# Editing a nanobody against heptosyltransferase I

The target is lipopolysaccharide heptosyltransferase I from Neisseriaceae, possibly a single domain of it: MLSEATPIIRTIKIPPGFTPPENNYPHYRLLPVQTETGRFYCLFFYVTSKDFLILEPKIKRHLAIGKLAEFLKTATYTVYETVYE

The starting nanobody is: QVQLVETGGGLVQAGGSLRLSCAASGNTFSRLNLGWFRQAPGKQRELVAAIFTSGSIYYADSVKGRFTISRDNTKGSVYLQMNSLKPEDTAVYYCAATYRSGEYEIELYWGRGTQVTVSS

Backbone model:
Amino acid sequence: MLSEATPIIRTIKIPPGFTPPENNYPHYRLLPVQTETGRFYCLFFYVTSKDFLILEPKIKRHLAIGKLAEFLKTATYTVYETVYE
Amino acid sequence: QVQLVETGGGLVQAGGSLRLSCAASGNTFSRLNLGWFRQAPGKQRELVAAIFTSGSIYYADSVKGRFTISRDNTKGSVYLQMNSLKPEDTAVYYCAATYRSGEYEIELYWGRGTQVTVSS
Repeated sequence: MLSEATPIIRTIKIPPGFTPPENNYPHYRLLPVQTETGRFYCLFFYVTSKDFLILEPKIKRHLAIGKLAEFLKTATYTVYETVYE
Repeated sequence: QVQLVETGGGLVQAGGSLRLSCAASGNTFSRLNLGWFRQAPGKQRELVAAIFTSGSIYYADSVKGRFTISRDNTKGSVYLQMNSLKPEDTAVYYCAATYRSGEYEIELYWGRGTQVTVSS
């Protein structure tokens, strides 16, 4: 293995009670993930309420905001942020 | 567990075509949401196309009309047909999958990538 392109497997846990909205698709979503070393986010891209991909499984909020700013140069999608209880 | 292996990259002249393939191992293929991402040197990774378990398909605006994503549930493979290639399509292309493995668990799988180079 010569590169960081080595296959990556990651399990992401969704907060209980999360429910995607009925409209505003496609959209991005930042979902909080608390770890031993701090709060991170999982960056989702939803095409419908059940059709989604993970763009970044573990990213700091300010870095995710930077990525979203770049994506939104060419798209006008809504960005949601799920708030932890 | 799912493993993803991309093939079909290579060198092609502008205006040409390539077909990328991604073989997914495991017996959960029909339940995967699948996407092709790409990353050029010095740029951030971007989603190019996705095909979902519902049958929905997404394309980035930069590739609409030129690229076609498809999948073959029997072979456990997803494809990206790339036509009318441009030098700006040069990148490493990655296959990725999202799979809901439990009520509150989502698994992310990522391939190692295949290089696509489009010369002028």

The site centres on the target's strands around Arg10–Lys13, Phe44–Thr48 and Asp51–Glu56, bordered by loops and a helix bearing Lys67. The nanobody meets it with framework residues and all three CDR loops, and CDR3 pairs backbone to backbone with the target's Ile8–Ile14 stretch. Numbering is sequential along each chain, not by an antibody scheme.

All structures and binding effects here are computed, not measured. Each variant edits the reference, the best nanobody so far, and its edits are kept only if it does better.

## 1. What does Leu34→Lys do?

The modelled interaction gets weaker. Either side chain only grazes the target's Leu53, but nanobody Glu105 loses its salt bridge to target Lys13, and nanobody Thr98 trades packing against target Phe52 for a backbone hydrogen bond. Position 34 usually faces a nanobody's core, so a charge there may unsettle the loops.

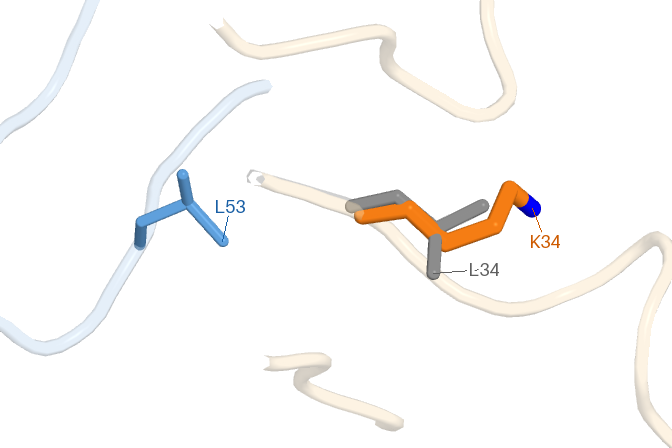
Leu34→Lys beside target Leu53, with the old side chain gray, the new one orange and target residues blue. Here and below, any dashes link polar atoms that lie close in one sampled model; the discussion ignores those that don't recur across predictions.

## 2. What comes of Leu34→Phe, Ala50→Glu and Tyr109→Asn?

Together they are predicted to impair binding severely, and no reliable complex emerges. In the reference, Ala50 sits against the target's Leu53, Leu34 brushes it, and Tyr109 rests on target Ile9. A charge beside that leucine could be costly, as could crowding at 34 or losing the tyrosine ring.

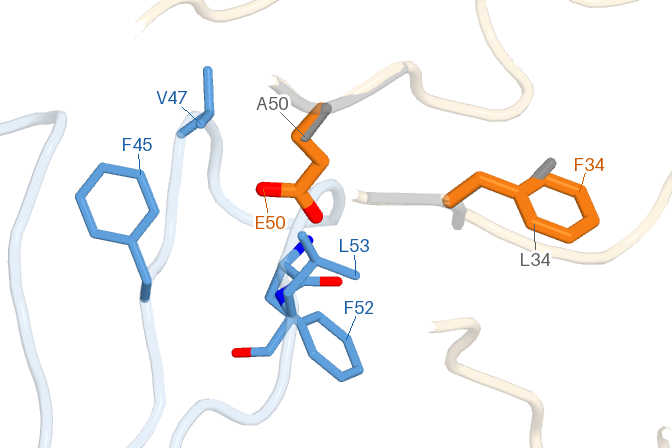
Ala50→Glu and Leu34→Phe laid onto the reference pose, near target Phe45, Val47, Phe52 and Leu53.

## 3. How do Asn33→Gln, Ser54→Gly and Ser56→Gly fare?

They weaken the modelled interaction. The longer Gln33 hydrogen-bonds to the target's backbone at Lys50 instead of Phe52. Both serines donate hydrogen bonds to the target's Asp51, which glycine has no side chain to replace. Leaving that carboxylate without either partner is a plausible cause, though the edits are not separated.

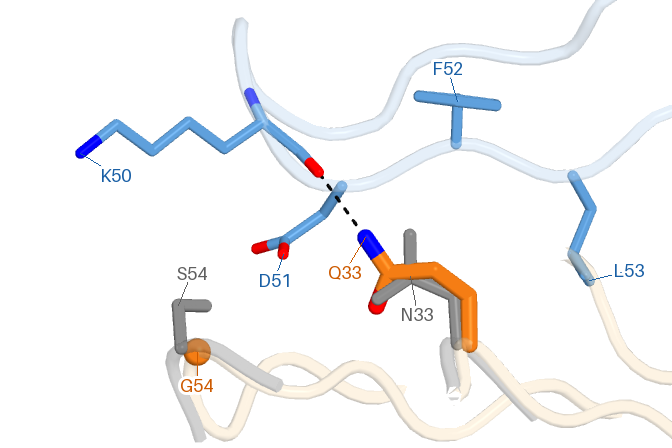
Asn33→Gln and Ser54→Gly with target Lys50, Asp51, Phe52 and Leu53.

## 4. What about Phe52→Ser, Thr98→Ile and Leu108→Met?

Predicted binding falls sharply, leaving no dependable placement on the target. The nanobody's Phe52 normally covers target Val47, Asp51, Phe52 and Leu53, while Thr98 and Leu108 meet the same strand, both reaching target Ile54. Removing the ring while reshaping two other contacts may disturb too much of this largely hydrophobic surface.

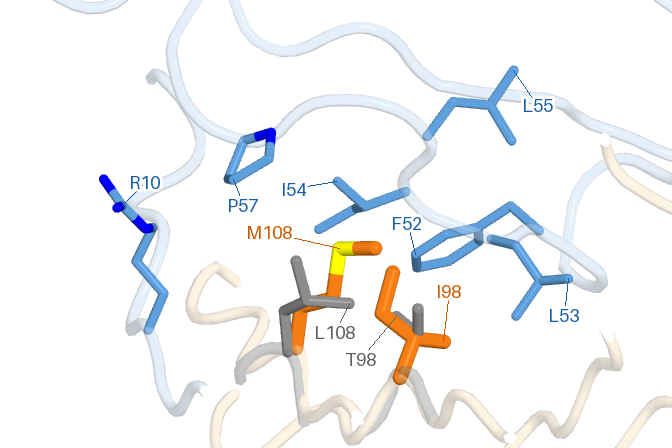
Leu108→Met and Thr98→Ile laid onto the reference pose, near target Arg10, Phe52–Leu55 and Pro57.

## 5. What follows from Thr98→Val and Arg100→Gln?

The modelled interaction gets stronger, and this variant becomes the reference. Valine resembles threonine with a methyl in place of the hydroxyl. It gives up a hydrogen bond to the backbone of target Ile54 and nestles against that residue as well as Phe52 and Leu53, a nonpolar setting that probably suits it.

Position 100 stays marginal, while nanobody Tyr104 gains a hydrogen bond to the backbone of target Gly17. Neither edit can be credited alone.

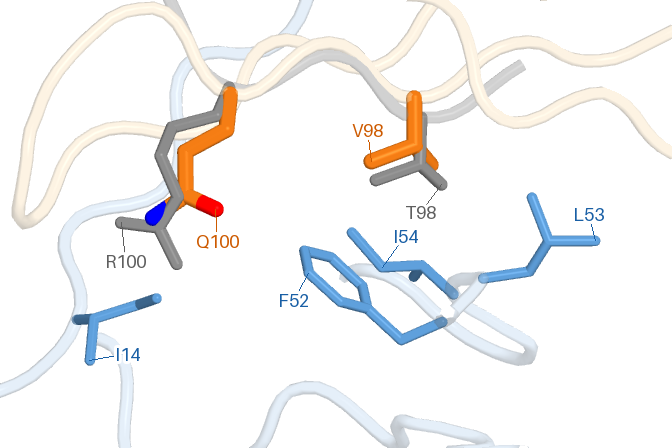
Thr98→Val and Arg100→Gln with target Ile14, Phe52, Leu53 and Ile54.

## 6. What do Phe52→Tyr, Glu105→Arg and Leu108→Met do?

The set is predicted to impair binding greatly, and the complex can no longer be modelled with confidence. Tyrosine adds a hydroxyl to the ring lying against target Val47, Asp51 and Phe52. Arg105 puts a positive charge near target Lys13, and Met108 alters a contact with target Ile54 and Pro57. Any of these could contribute.

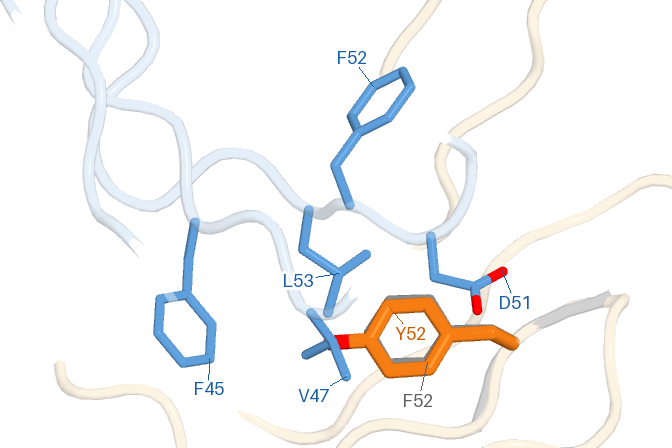
Phe52→Tyr laid onto the reference pose, among target Phe45, Val47 and Asp51–Leu53.

## 7. How does Ser54→Asn fare?

Binding is predicted to suffer. Asparagine still hydrogen-bonds to the target's Asp51, but neighbouring Ser56 stops doing so. Nanobody Val98 also loses touch with target Ile54, although nanobody Tyr58 picks up target Tyr77. The larger side chain may keep its own bond at the expense of the fit nearby.

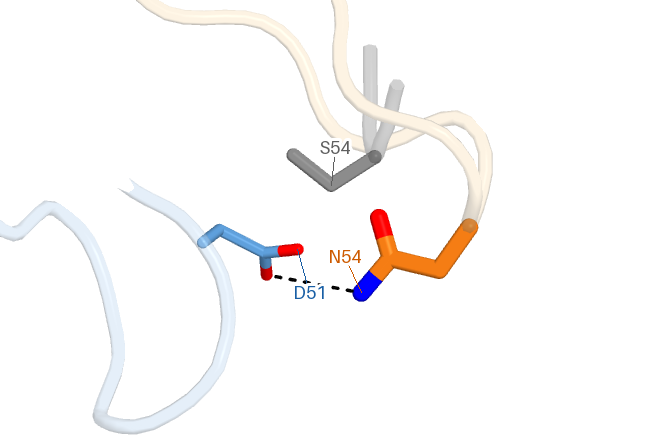
Ser54→Asn beside target Asp51.

## 8. What comes of Phe52→Ser, Ser56→Gly and Tyr109→Trp?

The result is a weaker modelled interaction. Ser52 keeps only the contact with target Asp51, Gly56 cannot make serine's hydrogen bond to it, and Trp109 lies against target Arg10 instead of Ile9.

In the framework, Arg45 loses its salt bridge to target Glu56, and Leu47 leaves target Phe45 and Leu53. New contacts, including a hydrogen bond from nanobody Thr53 to Asp51, apparently do not compensate.

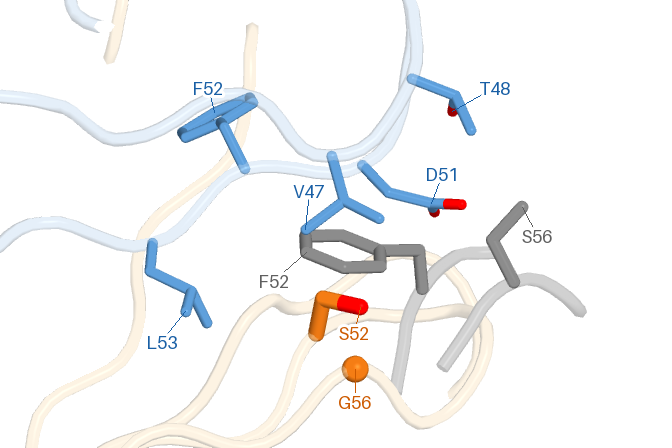
Phe52→Ser and Ser56→Gly with target Val47, Thr48 and Asp51–Leu53.

## 9. What does Ser56→Arg do?

This edit is predicted to improve binding and joins the reference. Serine's hydrogen bond to the target's Asp51 becomes a salt bridge, and arginine's long side chain lies along target Val47 and Thr48. That combination of charge and reach likely explains the gain. Nanobody Asn33 also adds a hydrogen bond to the backbone of target Lys50.

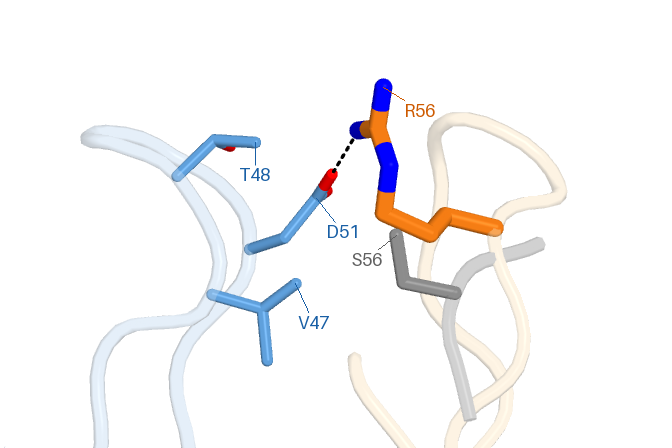
Ser56→Arg with target Val47, Thr48 and Asp51.

## 10. What about Glu103→Arg, Ile106→Asp and Tyr109→Glu?

The modelled interaction gets much weaker, with no trustworthy binding arrangement. Glu103 is peripheral in the reference, but Ile106 tucks against target Phe44 and Phe52 while pairing with the backbone of target Ile12, and Tyr109 covers target Ile9. Carboxylates probably suit these greasy spots poorly, since burying them means shedding water.

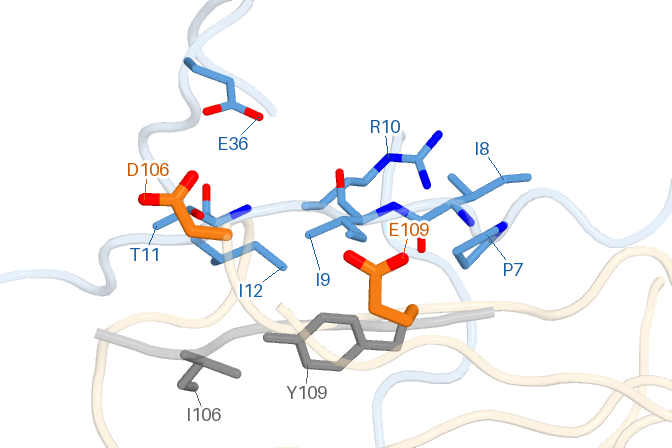
Ile106→Asp and Tyr109→Glu laid onto the reference pose, near target Pro7–Ile12 and Glu36.

## 11. How do Leu34→Val, Glu107→Tyr and Tyr109→Lys fare?

Predicted binding declines. Val34 skims target Leu53 as leucine does. Tyr107 reaches target Ile9, and Lys109 lies along target Ile8 and Ile9. Meanwhile, framework Phe37 and Leu47 lose contact with target Leu53 and Leu55, respectively. Gains and losses are mixed, so the contacts give no clear explanation.

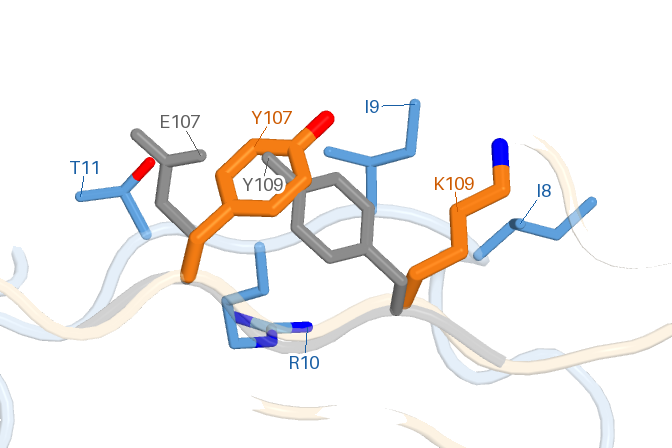
Tyr109→Lys and Glu107→Tyr along target Ile8–Thr11.

## 12. What follows from Leu34→Pro, Tyr58→Lys and Tyr104→His?

A large loss of binding is predicted, and the nanobody's position becomes uncertain. In the reference, Tyr58 leans on target Phe45, and Tyr104 spreads over target Ile14, Pro16 and Gly17. Lysine and the smaller histidine may cover these surfaces less well, while proline, lacking a backbone NH, could distort the nanobody's strand at 34.

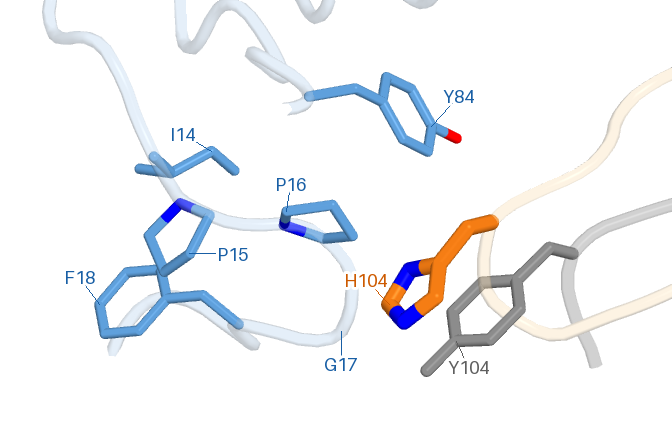
Tyr104→His with target Ile14–Phe18 and Tyr84.

## 13. What do Phe52→His and Glu107→Asp do?

They greatly weaken the modelled interaction, and no convincing complex forms. Glu107 only brushes target Arg10 and Thr11, whereas the nanobody's Phe52 fits against target Val47, Asp51, Phe52 and Leu53. The more polar histidine is therefore the likelier cause, in keeping with the serine and tyrosine variants, though none changes position 52 alone.

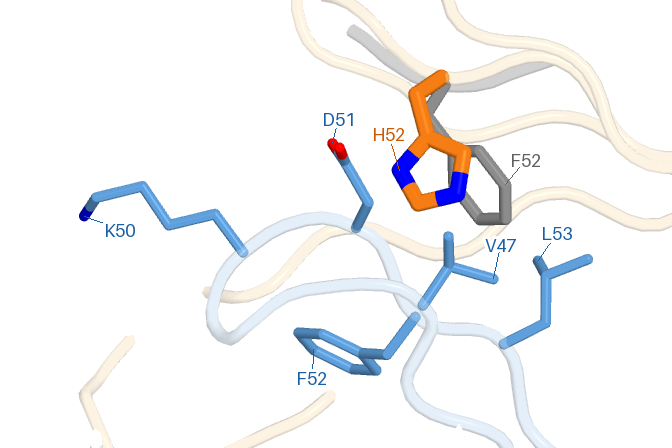
Phe52→His laid onto the reference pose, among target Val47 and Lys50–Leu53.

## 14. What comes of Ser54→Gly, Gly102→Ser and Leu108→Asn?

The modelled interaction strengthens, and all three edits pass into the reference. Gly54 gives up the hydrogen bond to target Asp51, and position 102 still has no lasting contact. Asn108 keeps the backbone pairing with target Arg10 and the contact with target Ile54, but sheds leucine's packing against Arg10 and Pro57.

Elsewhere, nanobody Arg56 settles against Asp51, framework Gln44 and Arg45 engage target Lys67, and nanobody Tyr104 lets go of target Gly17. The gain is not evident from the edited residues' own contacts. Unlike in variant 3, Arg56 is present to hold Asp51, which may make Ser54 dispensable.

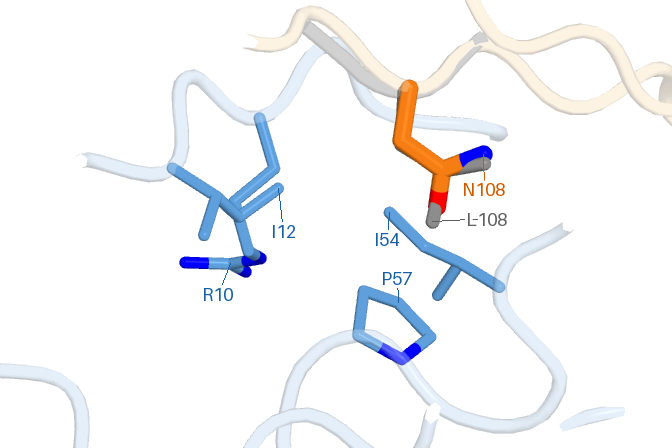
Leu108→Asn with target Arg10, Ile12, Ile54 and Pro57.

## 15. What about Leu34→Pro and Asn108→Lys?

The pair is predicted to impair binding heavily, with no well-defined complex. Lysine would bring a long, charged side chain to where Asn108 meets target Ile54 and pairs with target Arg10. However, Pro34 also appears in variant 12, with a similar result, so distortion of the nanobody itself could be enough.

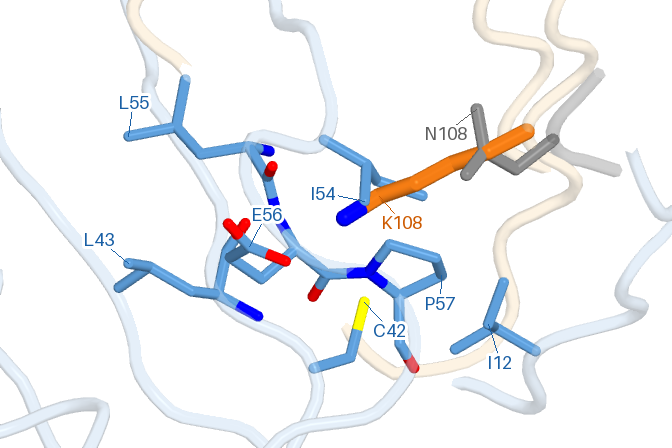
Asn108→Lys laid onto the reference pose, near target Ile12, Cys42, Leu43 and Ile54–Pro57.

## 16. How do Gly35→Ile, Arg56→Lys and Tyr104→Asn fare?

The modelled interaction becomes far weaker. Ile35 presses against target Leu53, but framework Phe37 loses that contact. Lys56 keeps the positive charge yet only grazes target Asp51, without arginine's salt bridge or its contacts with target Val47 and Thr48. Asn104 loses tyrosine's hold on target Ile14 and Pro16, backbone bond included. The added bulk at 35 may be shifting the whole fit.

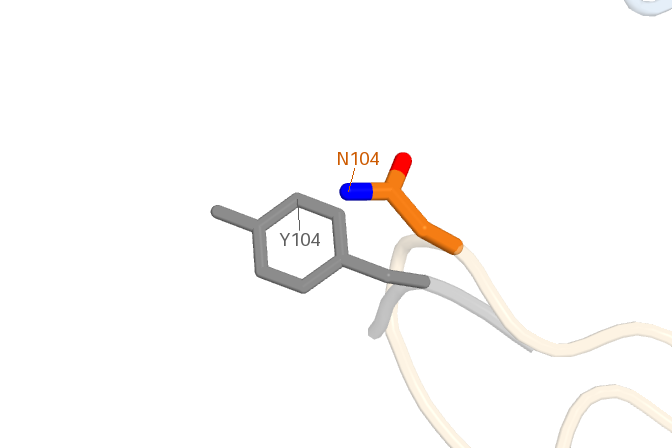
Tyr104→Asn with the old binder laid onto the new pose, where no target residue is close enough to draw.

## Which design comes out best?

Variant 14 does, combining Ser54→Gly, Ser56→Arg, Thr98→Val, Arg100→Gln, Gly102→Ser and Leu108→Asn. Its interface is modelled with confidence, and it is predicted to bind far better than the starting nanobody.

Its sequence is: QVQLVETGGGLVQAGGSLRLSCAASGNTFSRLNLGWFRQAPGKQRELVAAIFTGGRIYYADSVKGRFTISRDNTKGSVYLQMNSLKPEDTAVYYCAAVYQSSEYEIENYWGRGTQVTVSS

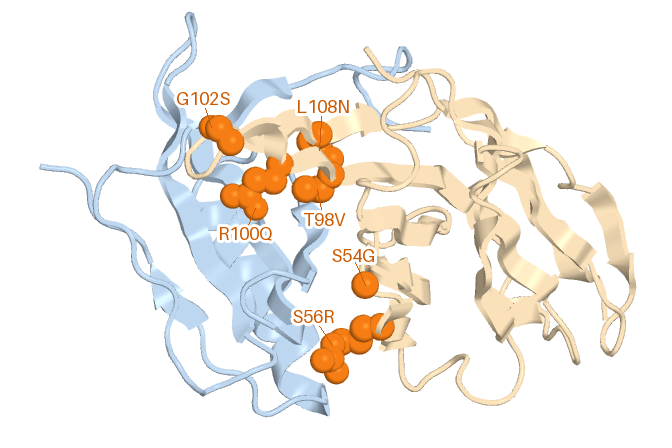
The final complex, with the target pale blue, the nanobody pale orange and side chains that differ from the start as orange spheres.

## What does this target want from a binder?

The predictions favor hydrophobic cover for the target's Phe44, Phe45, Val47 and Phe52–Leu55, supplied by nanobody Phe37, Leu47, Phe52, Tyr58, Val98 and Ile106. They also favor CDR3 backbone pairing from positions 104, 106 and 108 to target Ile14, Ile12 and Arg10, with tyrosines at 104 and 109 resting on target Pro16 and Ile9.

Around this core, the favored design places complementary charges: nanobody Arg56 at target Asp51, Arg45 at target Glu56, and Glu105 at target Lys13. Arg56 is the only improvement traced to a single edit.

The predictions argue against lysine at 34 and asparagine at 54. Less certainly, because the edits come in groups, they discourage other replacements of Leu34, more polar residues at 52, bulk at 35, smaller side chains at 104, and charges at 50, 106 or 109, where the nanobody faces nonpolar target surface.